Nanobody swaps against an Acidobacteriota cytoplasmic protein

The binder covers a surface of beta strands on a cytoplasmic protein from an Acidobacteriota bacterium, where hydrophobic side chains lie among charged ones. All structures here, and every gain, loss or tie, are computed estimates rather than measurements.

Target: MAADPVEVDPKHYVVEFENDRVRVLRVKFGPHEKSVMHAHPEGISVSLTGRDMKFTLPNGRMRHLLGRAGDVVWYEAHEHLAENLSAQPYESIHIELKK

Starting nanobody: QVQLQESGGGLVQAGGSLRLSCAASGNTSRIYQMGWYRQAPGKERELVASITRNGITIYADSVKGRFTISRDNAKNTVYLQMNSLKPEDTAVYYCAASRPGRSLFDITEGDKNAYWGQGTQVTVSS

Predicted starting complex, target first:
């Protein structure tokens, strides 16, 4: 079973809204903070701040994601550990799609 | 159909720089993400860098800080500026492109219709 970010990392992932179609998470990382490994279903992320994040995937591969406030990103279902590489806080809204 | 044409590869001494270009042609209106993979002899092909149409960039850890990806949407061209080259960067570099909504982390994962260039050789001598 995949680790639910709200259960395993409630510091960084808080439910903003939920119904039968979506679960909307408020995502906050302070400077240089790391999550635990967790999983998301497919969904959309809207950055409220600039993004300078490192994602570590289960196979050990790492991806550096850079972007700007207001960026809208489609995410496939994935598992990752996220790290804010910036000296500035990161915040986004992540919308998980339900089946 | 989309065709991808790479250019800019070659032989360079360690510490040097190269700039790769990849021009897309054909039915390019739905291309969302473009980027570069590389494959060294005996190794699996790996992501180097990618960029979305709206400028979100993704880098493999091994090249972050040395390589910069950029994109000219008007020309349907993506560039990879490679600085501080190391012998370990020696590989065939492939341009890749995909349509939206499939995979952010690997441009070919989750989209069986991703497009590839023929590859350009980069050789970094010590």
């Amino acid at each position: 079973m995949a680790a639910d970010p709200v259960e395993v990392d409630p510091k960084h992932y808080v439910v903003e809204f939920e119904n039968d179609r979506v679960r909307v998470l408020r995502v906050k990382f302070g400077p240089h903070e790391k999550s635990v490994m967790h999983a998301h279903p497919e969904g959309i992320s809207v950055s409220l701040t600039g993004r300078d994040m490192k994602f570590t995937l289960p196979n050990g591969r790492m991806r550096h994601l850079l972007g700007r406030a207001g960026d809208v990103v489609w995410y496939e279902a994935h598992e990752h550990l996220a790290e804010n590489l910036s000296a500035q806080p990161y915040e986004s809204i992540h919308i998980e799609l339900k089946k | 159909q989309v065709q991808l044409q790479e250019s800019g590869g070659g032989l360079v001494q360690a510490g040097g720089s190269l700039r790769l270009s990849c021009a897309a042609s054909g039915n390019t209106s739905r291309i969302y993400q473009m980027g570069w993979y590389r494959q060294a002899p005996g190794k699996e092909r790996e992501l180097v860098a990618s960029i979305t149409r709206n400028g979100i960039t993704i880098y493999a850890d091994s090249v972050k800080g040395r390589f910069t990806i950029s994109r000219d949407n008007a020309k349907n061209t993506v560039y990879l500026q490679m600085n501080s080259l190391k012998p370990e960067d020696t590989a065939v570099y492939y341009c890749a492109a995909s349509r939206p909504g499939r995979s952010l982390f690997d441009i070919t994962e989750g989209d069986k219709n991703a497009y590839w260039g023929q590859g350009t050789q980069v050789t970094v001598s010590s």

Numbering is sequential along each chain, and swaps are always in the binder. At the start, its CDR2 loop pairs backbone to backbone with target His64 and Leu66, while CDR3 lies on target Phe55 and Val73 to Glu76. This design is the current lead until a mutant outperforms it.

1. The mutant with p.Thr57Ile, p.Tyr59Leu and p.Ser103Ile scores far above the start. Both CDR2 positions keep their backbone bonds, and Ile57 takes over packing against target Leu66 from Tyr59. Ile103 gives up serine's hydrogen bond to target Glu76, but covers Val73 and Tyr75 and pairs with the Trp74 backbone. Branched hydrophobic side chains plausibly suit these exposed strands. All three swaps carry forward.

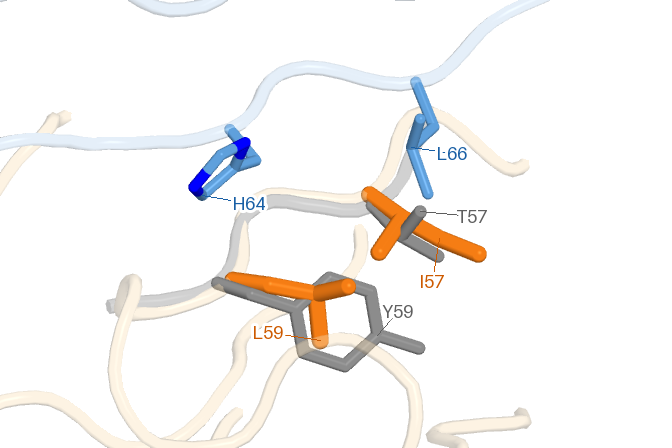
Swaps p.Tyr59Leu and p.Thr57Ile beside target His64 and Leu66, with old side chains gray, new ones orange and target residues blue. The close-ups each come from a single predicted structure, whose polar contacts are dashed; only those that persist from model to model count as bonds in the text.

2. With p.Ile56Trp, p.Leu104His and p.Phe105Met, the mutant underperforms badly in silico. Trp56 reaches more of the target, but Met105 loses phenylalanine's contacts with target Leu57, Leu65 and His78. His104, like the leucine, only grazes target Glu76. Thinner CDR3 packing may be the cost.

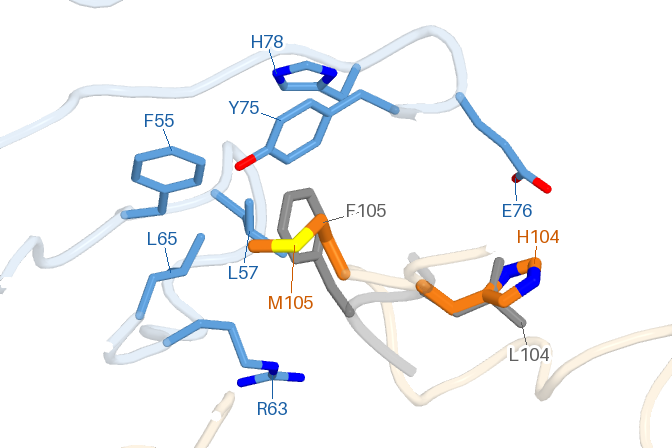
Swaps p.Phe105Met and p.Leu104His near target Phe55, Tyr75 and Glu76.

3. Combining p.Ile57Met, p.Leu59Glu and p.Arg102Asn scores far below the current lead. The CDR2 backbone bonds survive, but neutral Asn102 cannot keep arginine's salt bridge to target Glu76. Binder Ile103 also unpairs from target Trp74, which may matter more, since a rearranged loop can affect several contacts.

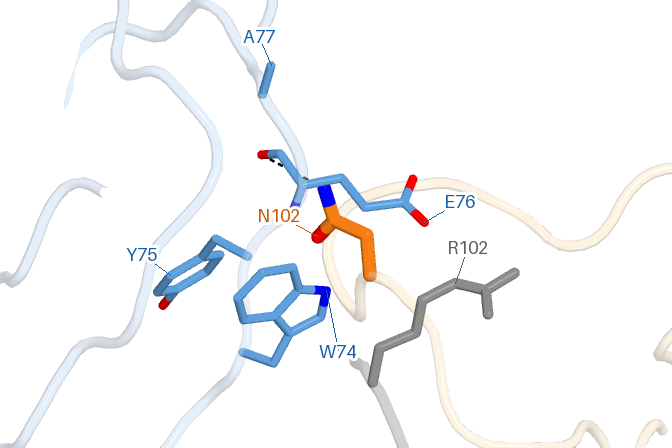
Swap p.Arg102Asn near target Trp74 and Glu76, with the old binder overlaid on the new pose.

4. Swaps p.Asn54Phe, p.Ile58Asn and p.Arg102Pro underperform by a wide margin, with no reliable placement of the binder. Any explanation is tentative: polar Asn58 replaces a side chain that rested on target Arg63 and Leu65, and Pro102 removes the charge facing target Glu76.

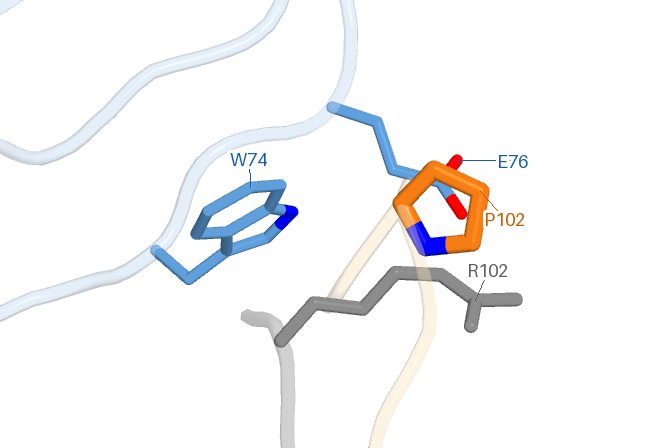
Swap p.Arg102Pro near target Trp74 and Glu76, overlaid on the earlier pose.

5. The set p.Asn54Arg, p.Ile58Leu and p.Gly101Pro outperforms the current lead in silico. Arg54 makes a backbone hydrogen bond to target Arg68, which asparagine only brushed. Leu58 keeps target Leu65 but leaves Arg63, and Pro101 has no stable contact. Binder Ile56 and Ile103 also close on Leu65, perhaps burying it better. All three swaps stay.

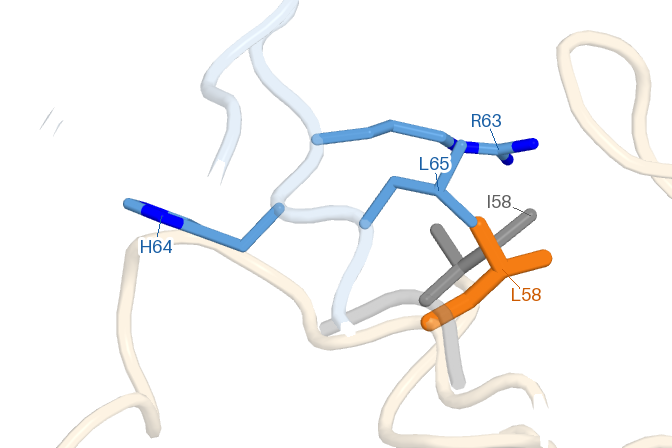
Swap p.Ile58Leu beside target Arg63, His64 and Leu65.

6. A mutant carrying p.Leu58Ile, p.Leu104Glu and p.Phe105Tyr scores far lower. Leu104 lay against target Phe55, Tyr75 and His78, whereas Glu104 finds no lasting partner, probably because a carboxylate is costly to bury among rings. Tyr105 moves from target Glu76 and His78 to Tyr75, and Ile58 trades Leu65 for Arg63.

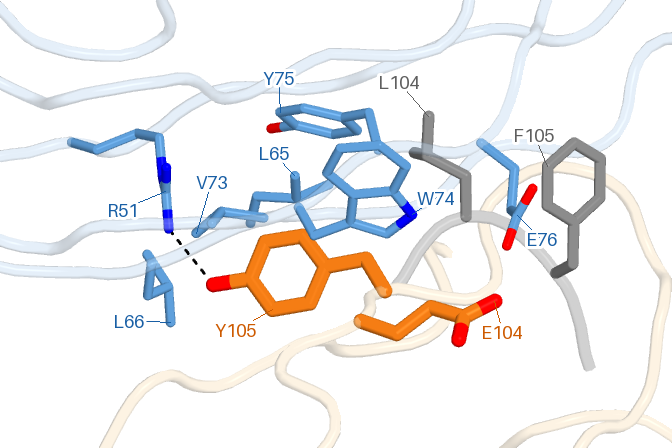
Swaps p.Leu104Glu and p.Phe105Tyr near target Tyr75 and Glu76, with the old binder overlaid on the new pose.

7. Together, p.Leu58Phe, p.Leu104Ala and p.Asp106Tyr score far below the current lead, and the complex cannot be modelled with confidence. Alanine is likely too short for leucine's place among the target's rings, and Tyr106 lacks the charge that paired with target Arg61 and Arg63.

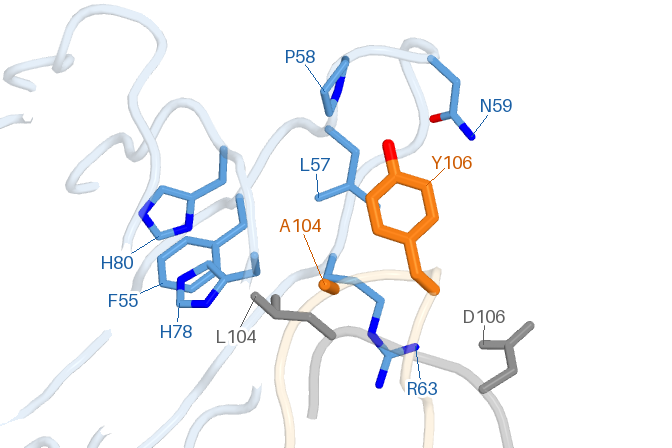
Swaps p.Leu104Ala and p.Asp106Tyr near target Phe55, Arg63 and His78.

8. In silico, p.Arg54Asn, p.Leu58Asp and p.Leu59Tyr underperform heavily, leaving the pose uncertain. Two swaps restore starting residues. The other puts an acid where leucine covered target Leu65, a plausible but unproven mismatch.

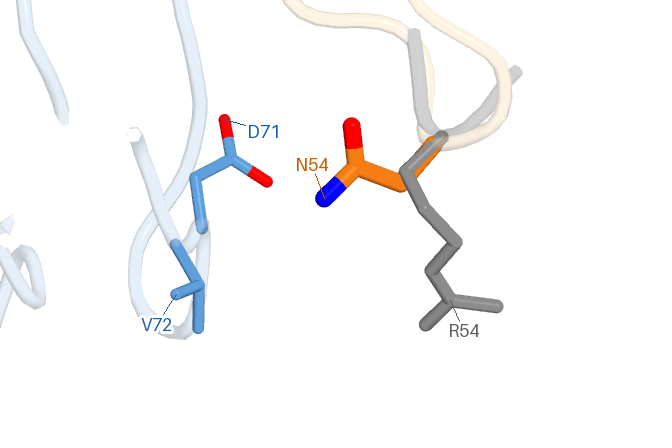
Swap p.Arg54Asn near target Asp71 and Val72, overlaid on the earlier pose.

9. The mutant with p.Arg54Phe, p.Leu59Met and p.Asp106Phe scores below the current lead. Phe54 and Met59 preserve the backbone bonds to target Arg68 and His64. Phe106, however, forfeits the salt bridges to target Arg61 and Arg63 and gains no steady contact, making the missing acid the likeliest cause.

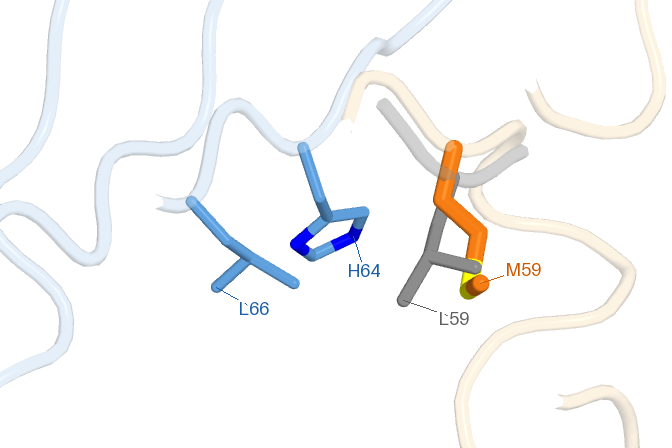
Swap p.Leu59Met beside target His64 and Leu66.

10. Introducing p.Thr52Ile, p.Ile57Leu, p.Leu59Tyr and p.Arg102Ala gives a far lower score and no dependable pose. Binder Thr52 had no steady contact, Ile57 and Leu59 paired with the target strand, and Arg102 formed a salt bridge with target Glu76. These contacts do not single out a cause.

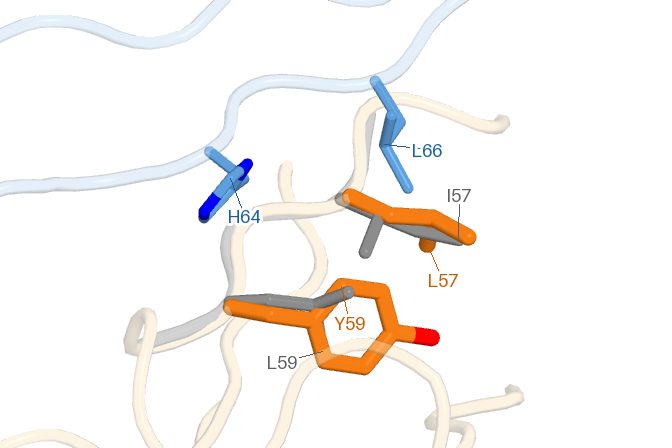
Swaps p.Ile57Leu and p.Leu59Tyr near target His64 and Leu66, overlaid on the earlier pose.

11. With p.Pro100Gly, p.Pro101Gln, p.Arg102Ser and p.Leu104Asn, the mutant scores above the current lead. Asn104 exchanges leucine's broad packing for hydrogen bonds to target His78 and the Glu76 backbone, while still touching Tyr75. Ser102 rests on Glu76, so that salt bridge is dispensable here. Gly100 and Gln101 contribute little contact, but removing the prolines may let CDR3 settle differently. All four are retained.

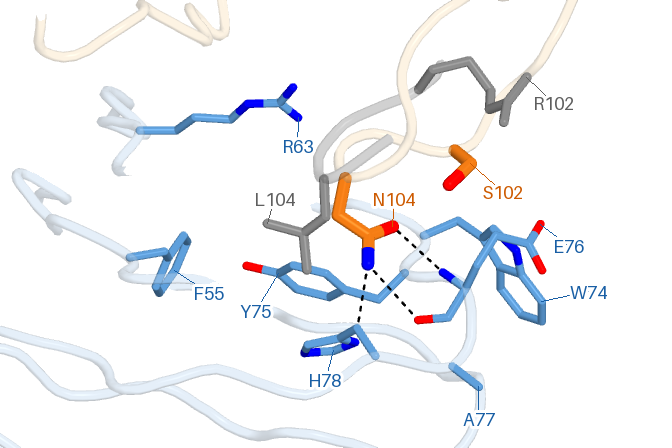
Swaps p.Leu104Asn and p.Arg102Ser near target Tyr75, Glu76 and His78.

12. Swaps p.Leu58Asp, p.Gln101Gly and p.Asn104Leu underperform sharply in silico. Asp58 gains a salt bridge to target Arg63, and Leu104 packs widely again in place of asparagine's hydrogen bonds. Meanwhile binder Ser102 and Ile103 let go of target Glu76 and Tyr75, and binder Lys64 loses target Asp52. The new contacts apparently do not compensate.

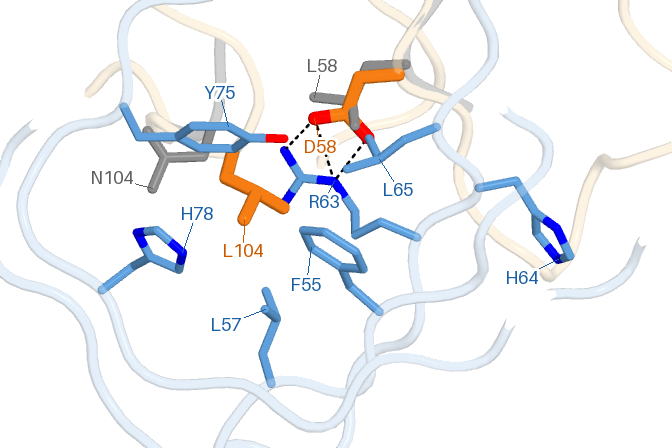
Swaps p.Asn104Leu and p.Leu58Asp near target Phe55, Arg63 and Leu65.

13. The combination p.Arg54Ser, p.Ile56Lys, p.Leu59Ala and p.Asp106Val scores far below the current lead, with no trustworthy pose. Lys56 brings charge to a position that covered target Asp71 and Val73, and Val106 removes the acid facing target Arg63. Either could contribute.

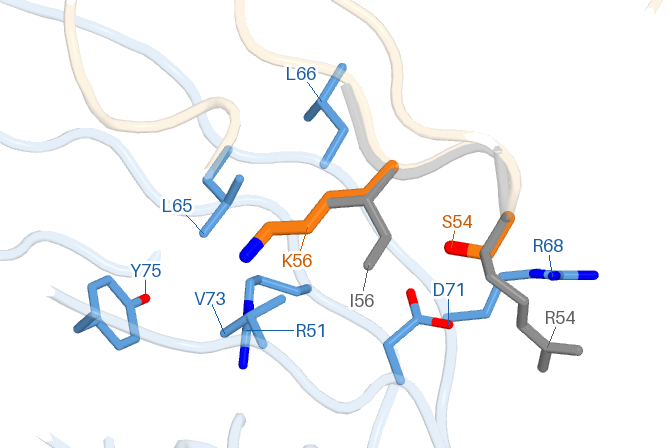
Swaps p.Ile56Lys and p.Arg54Ser near target Arg68, Asp71 and Val73, overlaid on the earlier pose.

14. Adding p.Gln33Arg, p.Arg54His and p.Phe105Leu yields a mutant that outperforms the current lead in silico. Phe105 touched only target Glu76, whereas Leu105 sits among Phe55, Tyr75 and His78 and bonds through its backbone to Arg63. Leucine appears to refill the site that binder position 104 once occupied. His54 keeps the bond to target Arg68, and position 33 still has no steady contact. All three carry forward.

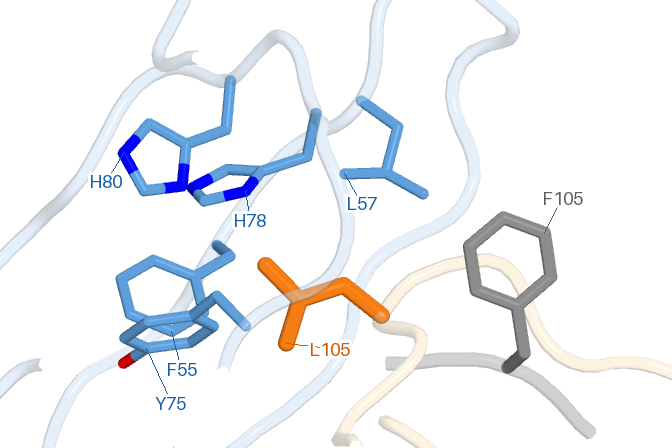
Swap p.Phe105Leu among target Phe55, Tyr75 and His78, with the old binder overlaid on the new pose.

15. Reverting with p.Arg33Gln, p.His54Asn, p.Leu59Tyr and p.Leu105Phe scores far lower. Tyr59 regains target Leu66, but Asn54 loses the bond to Arg68, and Phe105 withdraws from the aromatic site to Glu76. This supports leucine as the better fit in this loop, without isolating it.

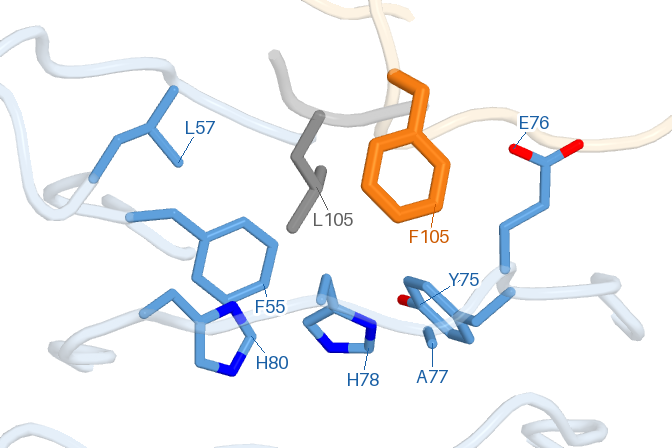
Swap p.Leu105Phe near target Phe55, Glu76 and His78.

16. A mutant bearing p.Ile56Leu, p.Leu58Tyr, p.Ile107Tyr and p.Thr108Ser underperforms markedly. Leu56 merely skims target Asp71 and Val73, where isoleucine packed, and Tyr58 keeps Leu65 but loses Arg63. Tyr107 and Ser108 drop their contacts with target Arg63 and Arg61, so both loops seem to loosen.

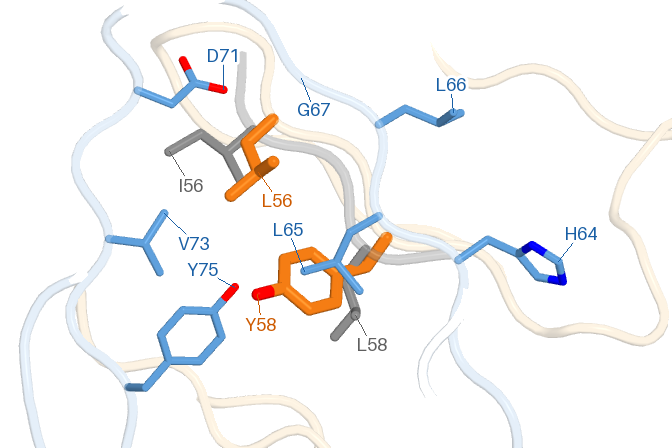
Swaps p.Ile56Leu and p.Leu58Tyr near target Leu65, Asp71 and Val73.

17. Swaps p.Ile57Glu, p.Leu59Glu, p.Ser102Gly and p.Leu105Phe score far below the current lead, and no convincing pose emerges. Glu57 presumably suits target Leu66 poorly, Gly102 lacks serine's hydroxyl for target Glu76, and Phe105 replaces the leucine in the aromatic site.

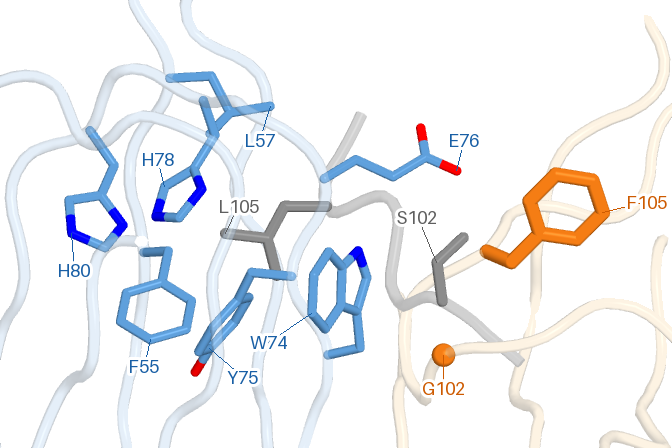
Swaps p.Leu105Phe and p.Ser102Gly near target Phe55, Trp74 and Glu76, overlaid on the earlier pose.

The best design is mutant 14, which accumulates the changes from mutants 1, 5, 11 and 14. It scores far above the start, and its predicted interface is confident.

Final sequence: QVQLQESGGGLVQAGGSLRLSCAASGNTSRIYRMGWYRQAPGKERELVASITRHGIILLADSVKGRFTISRDNAKNTVYLQMNSLKPEDTAVYYCAASRGQSINLDITEGDKNAYWGQGTQVTVSS

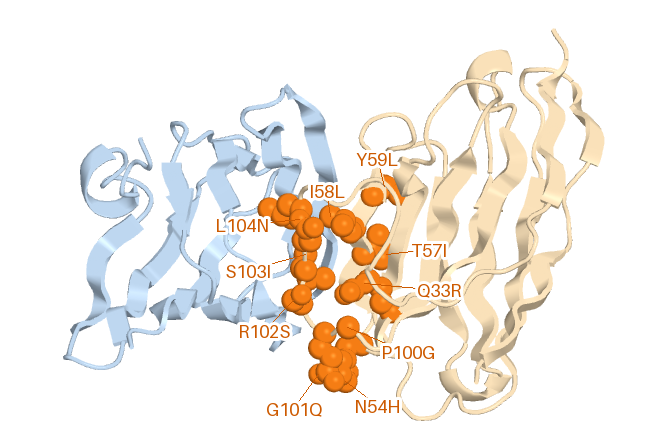
The whole final complex, with the target pale blue, the binder pale orange and side chains that differ from the start as orange spheres.

Because swaps always came in groups, individual preferences are inferences. In CDR2, the predictions favor backbone pairing with target His64 and Leu66 through binder Leu59 and Ile57, with Ile56, Ile57 and Leu58 covering target Val73, Leu66 and Leu65. Binder position 54 reaches target Arg68 through its backbone, which several side chains allow.

In CDR3, they favor Ile103 over target Val73 and Tyr75, small polar residues at 102 and 104 beside target Glu76, and Leu105 among target Phe55, Tyr75 and His78. Binder Asp106 supplies an acid for the target's Arg61 and Arg63 patch, and framework Asp61 and Lys64 engage target His64 and Asp52.

The predictions argue against charged or aromatic replacements at binder positions 56 to 59, removing the acid at 106, and returning phenylalanine to 105 in the final loop.